# Nanobody mutations against a DUF2190 family protein

Target, a DUF2190 family protein from Desulfovibrionaceae (possibly one domain of it): MAQNHICKGKVLDWTNGTGSDVLSGQAVVVGSIFAVALGDIADGESGVLSISEVYALPKAAEALTQGAKVYWDVDGDPKNGVVGSGALTATALNNVYTGVVMNAAVADAETVNVKINA

Starting nanobody: QVQLQESGGGLVQAGGSLRLSCAASGTDLSIAPAGWYRQAPGKERELVAGISPSDRTNYADSVKSRFTISRDNAKNTVYLQMNSLKPEDTAVYYCAAVLSLYTPGFYWGQGTQVTVSS

Here is the predicted structure of the unmutated complex.
């Protein structure tokens, strides 16, 4: 192990300053990091976010191929979800990088498996 | 703390109507996408209807033309008008409102039972 090694880098300690409670499994963006809460984190409290691993996330009505880069569109229209509630898309412009597609998803699929920050 | 309180469920004959209400506190539905999901026993929770802050709406194919979603910003309340009800509409109906910017996921109400008898 290199002398400058600190940790595996799979998690991030984070203080919730969003003004709302964050629930387990909820995505949180920290700067350029797309993270997933590992437990409930009340507003003003500290908790742990996952910054690696594979998660099923809502997607737009478009096909996504294995290995494609995907981006979170905060106003996106998720397949079979509330219009404008946010969705993953292959379109990078004005969207937040999330990770790479682990399994191809057809256009009609509601979610896609994404390895975050890959 | 965000709370979503559903009301208006009950038992109704096929062909009848119900109006569901979702009163929100701790979040502003005029700026948050919101909607209705339902879950029948042994099935996954599915979208029924959604509404965005700009009044875009979407519906599950199975409820199009029969159900109407609307929002009253002054009352911070979302409604689901359900007409021409069918036994297949029997489920627990959940109100959902977007958690925050950059986060997939919702605050959820406790649910209200809708039972449609033939």
């Amino acid at each position: 192990m290199a002398q400058n090694h600190i940790c595996k880098g799979k998690v991030l300690d984070w203080t919730n300053g969003t003004g709302s409670d964050v629930l387990s499994g909820q995505a949180v963006v920290v700067g350029s990091i797309f993270a997933v809460a590992l437990g409930d984190i009340a507003d003003g409290e500290s908790g742990v976010l996952s910054i690696s691993e594979v998660y099923a996330l809502p997607k737009a009505a478009e096909a996504l191929t294995q290995g494609a880069k995907v981006y979170w569109d905060v106003d996106g229209d998720p397949k079979n979800g509330v219009v404008g509630s946010g969705a993953l898309t292959a379109t990078a412009l004005n969207n937040v990088y999330t990770g790479v597609v682990m399994n191809a998803a057809v256009a009609d699929a509601e979610t896609v498996n994404v390895k975050i920050n890959a | 703390q965000v709370q979503l309180q559903e009301s208006g469920g009950g038992l109704v004959q096929a062909g009848g109507s119900l109006r569901l209400s979702c009163a929100a506190s701790g979040t502003d539905l005029s700026i948050a996408p919101a909607g209705w999901y339902r879950q029948a026993p042994g099935k996954e929770r599915e979208l029924v209807a959604g509404i965005s802050p700009s009044d875009r709406t979407n519906y599950a194919d199975s409820v199009k033309s029969r159900f109407t979603i609307s929002r009253d910003n002054a009352k911070n309340t979302v409604y689901l008008q359900m007409n021409s009800l069918k036994p297949e509409d029997t489920a627990v109906y959940y109100c959902a409102a977007v958690l925050s910017l950059y986060t997939p996921g919702f605050y959820w109400g406790q649910g209200t039972q809708v039972t449609v008898s033939s």

Residues are numbered sequentially along each chain, not by an antibody scheme. All structures and outcomes here are model predictions, not experimental findings.

The target site included the Q26–V29 strand, the nearby aromatics F34 and W72, and loops spanning T18–L23 and V74–S85. The nanobody's CDR3 lay along the strand, while CDR1, CDR2 and framework residues Y37 and L47 met the target's N80–S85 stretch. A script chose the mutations, all in the binder, and each design was built on and compared with the running best.

## The flanks of CDR3

Design 1, L99I/F106G, changed two CDR3 residues: L99 rested against target Q26, and F106 against target V82 and S85. Predicted binding was essentially unchanged, and the starting nanobody remained the running best. The pose shifted, leaving I99 and G106 with only glancing contacts, and binder Y37 lost its hydrogen bond to the backbone of target V82. Binder Y107 gained a hydrogen bond to target D21, which may have offset the losses.

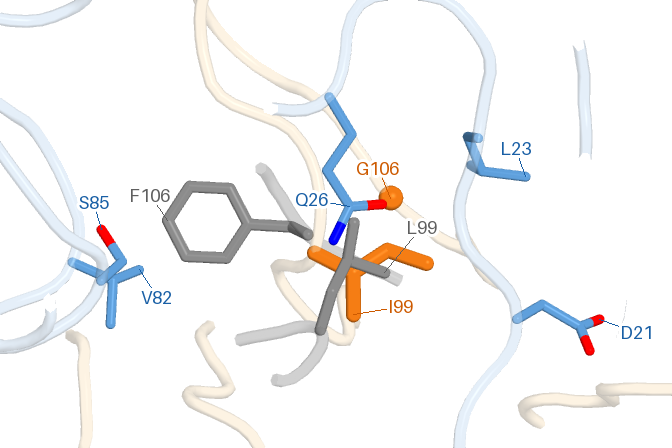
L99I/F106G near target D21, L23, Q26, V82 and S85, with old side chains gray, new ones orange and target residues blue. Throughout, dashed lines are the polar contacts of just the one model drawn; only those that persist from model to model count as bonds in the text.

Design 2, A34P/F106L, paired another replacement of F106 with a change at CDR1 residue A34, which only grazed target V82. The modelled interface deteriorated. L106 made no lasting contact, P34 added none, and Y37 again lost its hydrogen bond. Since design 1 had tolerated losing the phenylalanine ring, proline's backbone constraint or the lack of compensating contacts may have been responsible.

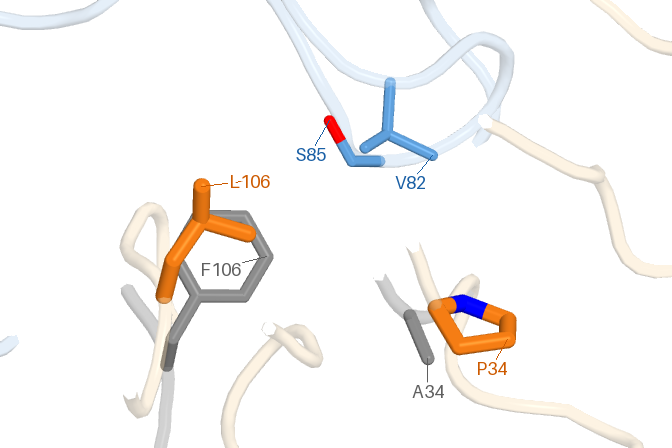
A34P/F106L beside target V82 and S85.

## CDR1 and CDR2 over the G81–S85 loop

In design 3, G50I/R56H, both mutations fell in CDR2. G50 lightly touched target V82 and V83, while R56 lay against V83 and formed a salt bridge with target D77. This design was expected to be a far weaker binder, and it could not be placed reliably on the target. Isoleucine may have crowded the space that glycine left open, and histidine, shorter and mostly neutral, would be a poor substitute in the salt bridge.

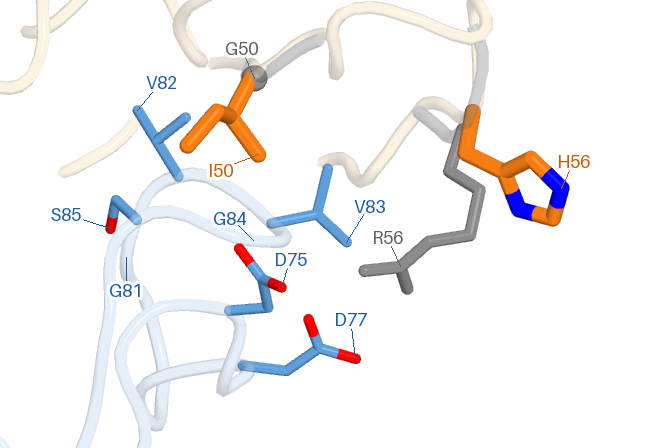
G50I/R56H laid onto the earlier design's pose, near target D77 and G81–S85.

Design 4 introduced P33R/L101D. P33, in CDR1, sat against target G84 and S85, and L101, in CDR3, brushed target V74. Predicted binding was much weaker, with no dependable pose. Arginine was probably too long to fit against the loop, and aspartate may have been repelled by nearby target D75, but the two effects could not be separated.

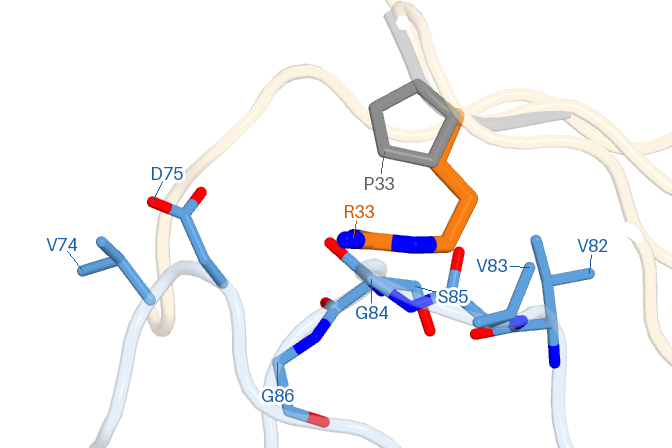
P33R laid onto the earlier design's pose, near target V74, D75 and V82–G86.

P33S/A34I, design 5, altered the same proline over target G84 and S85, along with its neighbour at the edge of target V82. It was predicted to bind more weakly. S33 hydrogen-bonded to the backbone of target V83 and G84, but I34 gained nothing, and binder Y37, L47 and L99 lost interactions with target V82, N80 and Q26, respectively. Both replacements of A34 had now come with weaker predictions, suggesting that the alanine helped seat the binder.

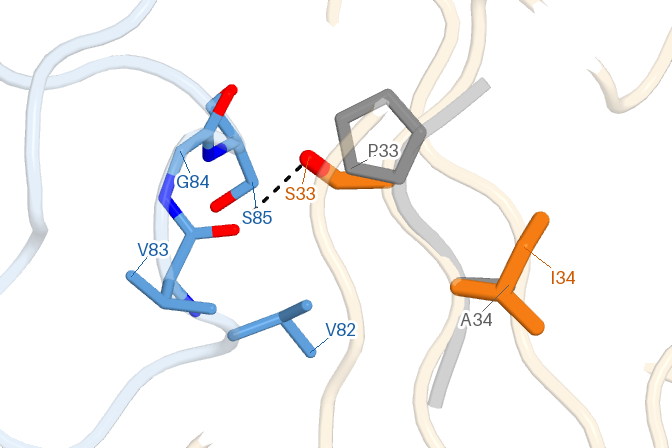
P33S/A34I beside target V82–S85.

Design 6 carried N58I/S100H. N58, in CDR2, contacted target V83 and hydrogen-bonded to the backbone of G81 and V83; S100, in CDR3, skimmed target Q26. The modelled interface deteriorated sharply, and no binding position could be trusted. A branched hydrocarbon may have fitted badly against the polar backbone that asparagine had engaged, although the larger histidine could also have contributed.

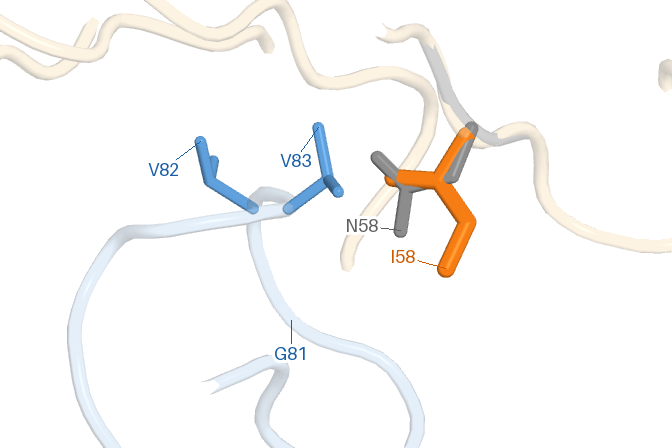
N58I laid onto the earlier design's pose, near target G81, V82 and V83.

Design 7, P33L/R56G, replaced the proline facing target G84 and S85 and the arginine paired with target D77. It was predicted to bind far more weakly and had no reliable pose. Glycine could not keep the salt bridge, and leucine probably needed more room than the loop allowed. Either could explain the result, and the starting nanobody stayed the running best.

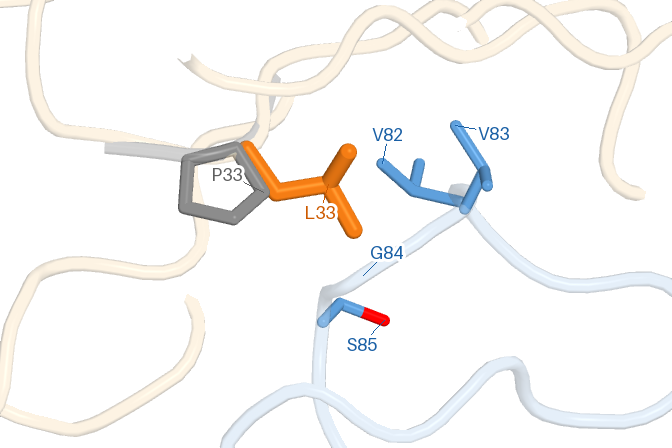
P33L laid onto the earlier design's pose, near target V82–S85.

## CDR3 along the Q26–V29 strand

Design 8 was T103V/P104A. T103 lay along target Q26, A27 and V28, and P104 touched target A27, F34, P58 and W72. The modelled interface improved, making this the running best. V103 kept contact with Q26, while A104 stayed against A27 and W72 and formed a backbone-to-backbone hydrogen bond with A27. The backbones of binder Y102 and F106 also gained hydrogen bonds, to target V29 and Q26. Proline has no backbone NH, so replacing it probably let CDR3 pair with the strand, though valine's share was not isolated.

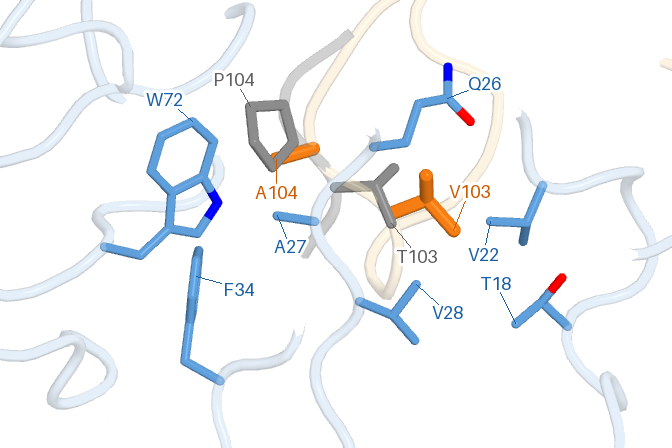
T103V/P104A among target T18, V22, Q26–V28, F34 and W72.

Design 9, L29A/A104M, changed a CDR1 leucine with no persistent target contact and the new alanine next to target A27 and W72. It was expected to be a stronger binder, and both mutations were carried forward. M104 kept the backbone bond to A27 and extended its contacts to target V29 and F34. Binder G105 gained a backbone hydrogen bond to target Q26, although Y102 lost its bond to V29. Flexible, nonpolar methionine likely filled this hydrophobic patch better than alanine. A29 stayed off the target, so any effect it had was presumably indirect.

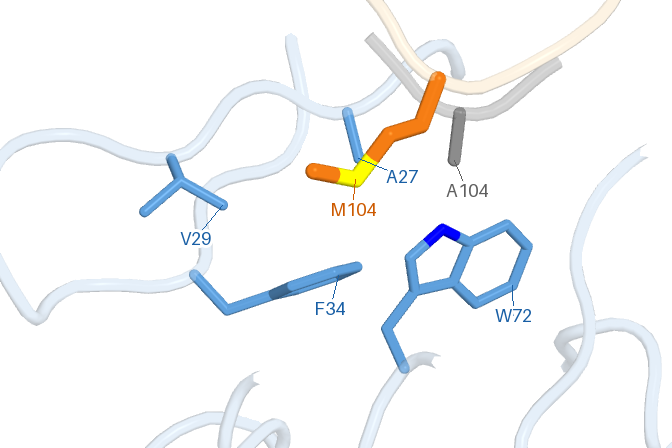
A104M against target A27, V29, F34 and W72.

## Around V83, G84 and the acidic residues

Design 10, G50L/P53Y, mutated two CDR2 residues with only faint contacts, G50 to target V82 and V83, and P53 to target G84. The modelled interface deteriorated severely, leaving no credible pose. As with isoleucine in design 3, a large side chain at position 50 may have left no room for the target loop. The tyrosine could have added to the crowding.

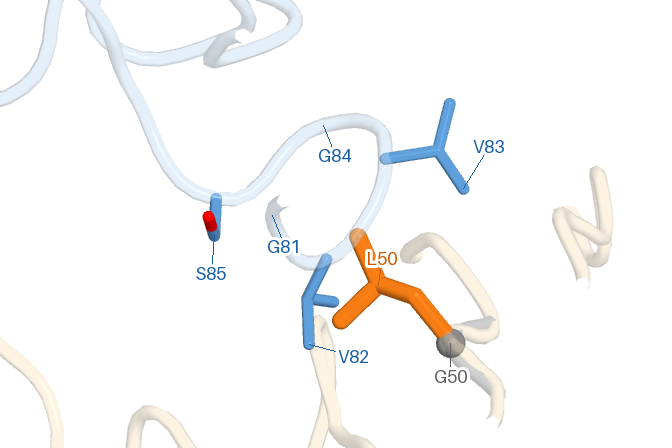
G50L laid onto the earlier design's pose, near target G81–S85.

Design 11 combined P33A/L101R. P33 still lay against target G84 and S85, whereas L101 by then made no consistent target contact. The design was predicted to bind more tightly and became the running best. R101 rested on target V74 and formed a salt bridge with target D75, and A33 kept contact with S85. Binder P53 and V98 settled against target G84 and S85, and binder T27 gained a hydrogen bond to target S20. A favorable charge at position 101 would fit the opposite result with aspartate in design 4, but the small alanine may also have helped the loop sit closer.

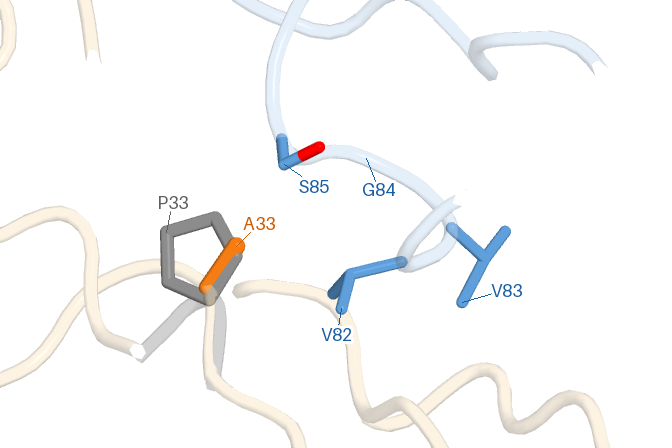
P33A beside target V82–S85.

In design 12, P53D/V98Q replaced the residues that had just settled against target G84 and S85. Predicted binding stayed about level, so design 11 was retained. Q98 hydrogen-bonded to the backbone of S85, but D53 fell out of contact, and binder V2 and T27 lost hydrogen bonds to target D21 and S20. The gains and losses apparently cancelled.

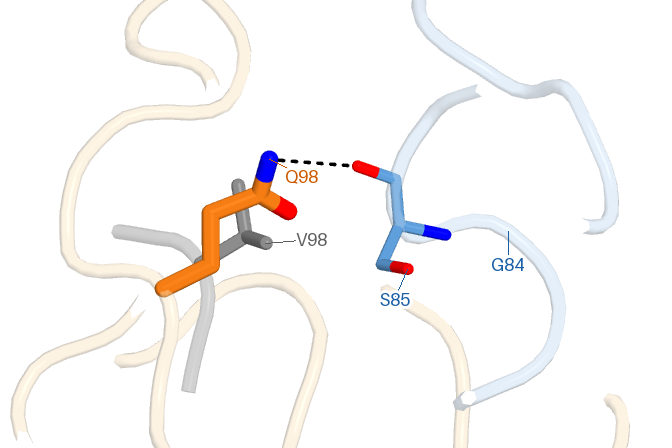
V98Q next to target G84 and S85.

Design 13 made S52G/N58D in CDR2. Both original residues touched target V83, and N58 also hydrogen-bonded to the backbone of target G81 and V83. The design was expected to bind about as well as the running best, which it did not replace. G52 kept only a slight contact, and D58 stayed against V83 without the hydrogen bonds. Those bonds therefore seemed dispensable here, and a compact, polar shape at position 58 may have mattered more.

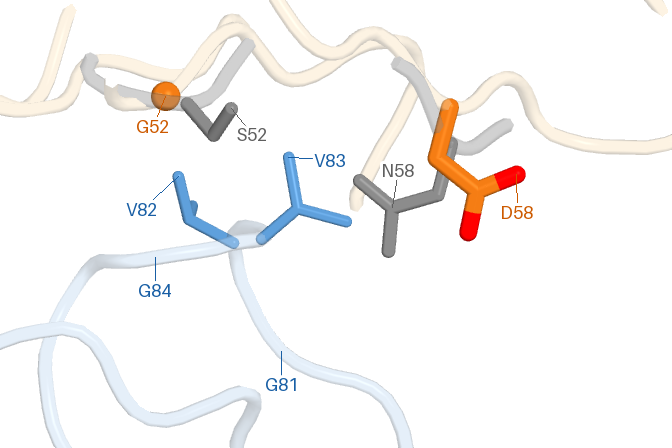
S52G/N58D along target G81–G84.

Design 14, A33F/R56Q, changed the alanine at target S85 and the arginine that touched target V83 and paired with D77. It was expected to be a much weaker binder, and its placement was uncertain. Neutral glutamine could not form the salt bridge, and phenylalanine was probably too large. Every replacement of R56 had come with a bulky mutation elsewhere, so the arginine's own importance remained unresolved.

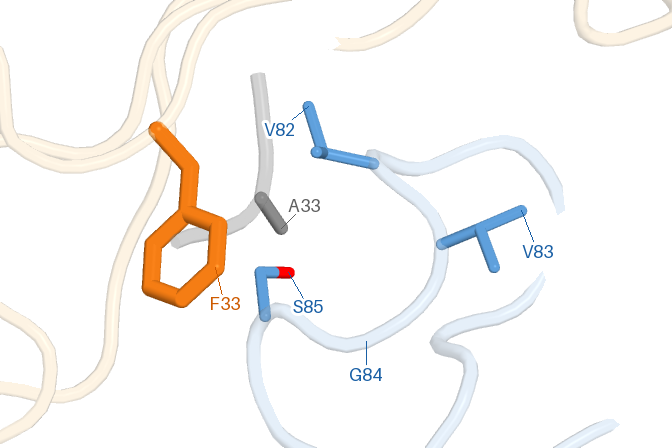
A33F laid onto the earlier design's pose, near target V82–S85.

With A33Y/F106W, design 15 altered two residues touching target S85. F106 also contacted target V82 and hydrogen-bonded to target Q26 through its backbone. Predicted binding weakened greatly. Y33 reached V82, G84 and S85 and hydrogen-bonded to the G84 backbone, while W106 kept the side-chain contacts but not the Q26 bond. Binder V2 and T27 lost their hydrogen bonds, and Y37 lost contact with V82. The larger rings may have wedged the surfaces apart. Because R56 was retained, this also supported a size limit at position 33.

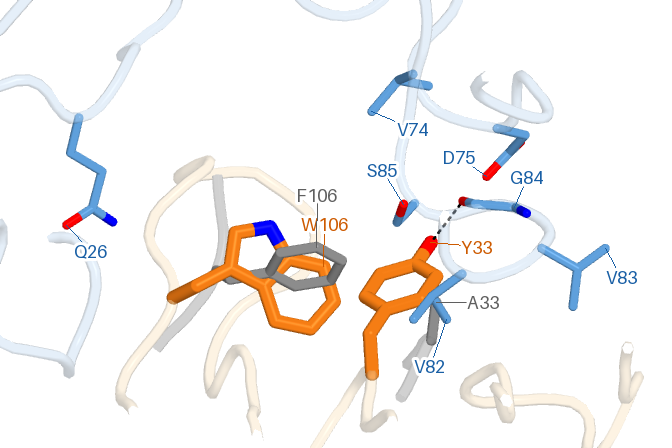
A33Y/F106W among target Q26, V74, D75 and V82–S85.

Design 16, S52L/N58Y, changed the serine against target V83 and the asparagine bonded to the backbone of target G81 and V83. It was predicted to bind much more weakly. The pose shifted: L52 touched target D75 and V83, Y58 lacked the hydrogen bonds, and binder A33 and L47 lost contact with target S85 and G81. Despite new hydrogen bonds to target G19, binder D28 came close to the like-charged target D43. Design 13 had lost the same position 58 bonds at no evident cost, so bulk was the likelier cause.

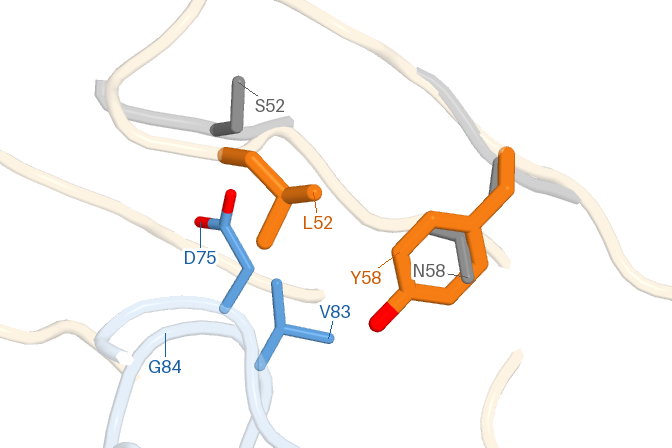
S52L/N58Y near target D75, V83 and G84, with the old binder laid onto the new pose.

## The complete interface

Design 11 was the best overall, carrying L29A/P33A/L101R/T103V/P104M relative to the start. It was predicted to bind far more tightly than the starting nanobody, and its interface was modelled with confidence.

Final sequence: QVQLQESGGGLVQAGGSLRLSCAASGTDASIAAAGWYRQAPGKERELVAGISPSDRTNYADSVKSRFTISRDNAKNTVYLQMNSLKPEDTAVYYCAAVLSRYVMGFYWGQGTQVTVSS

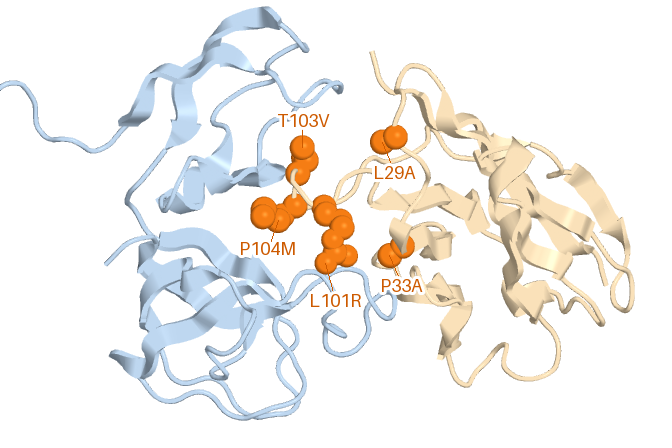
The whole final complex, with the target pale blue, the binder pale orange and side chains that differ from the start as orange spheres.

## What the target wants from a binder

Along the target's Q26–V29 strand, the predictions favored a CDR3 able to hydrogen-bond through its backbone at positions 104–106. Position 104 did best with methionine, which offered both a backbone NH and a nonpolar side chain reaching target V29, F34 and W72. Beside it, binder V103 covered target T18, V22 and Q26, while binder V2, T27 and Y107 held the edge at target S20 and D21.

Opposite the acidic residues, the favored design placed arginines at binder positions 101 and 56, paired with target D75 and D77, although neither was tested alone.

Over the target's N80–S85 loop, the predictions favored a close fit: alanine at binder positions 33 and 34, glycine at 50, a small residue at 52 and a compact polar one at 58, with Y37, L47 and F106 against target V82. The clearest thing to avoid was bulk at positions 33, 50, 52 or 58. Every design that put a large side chain there was predicted to bind far more weakly, even when it made new contacts.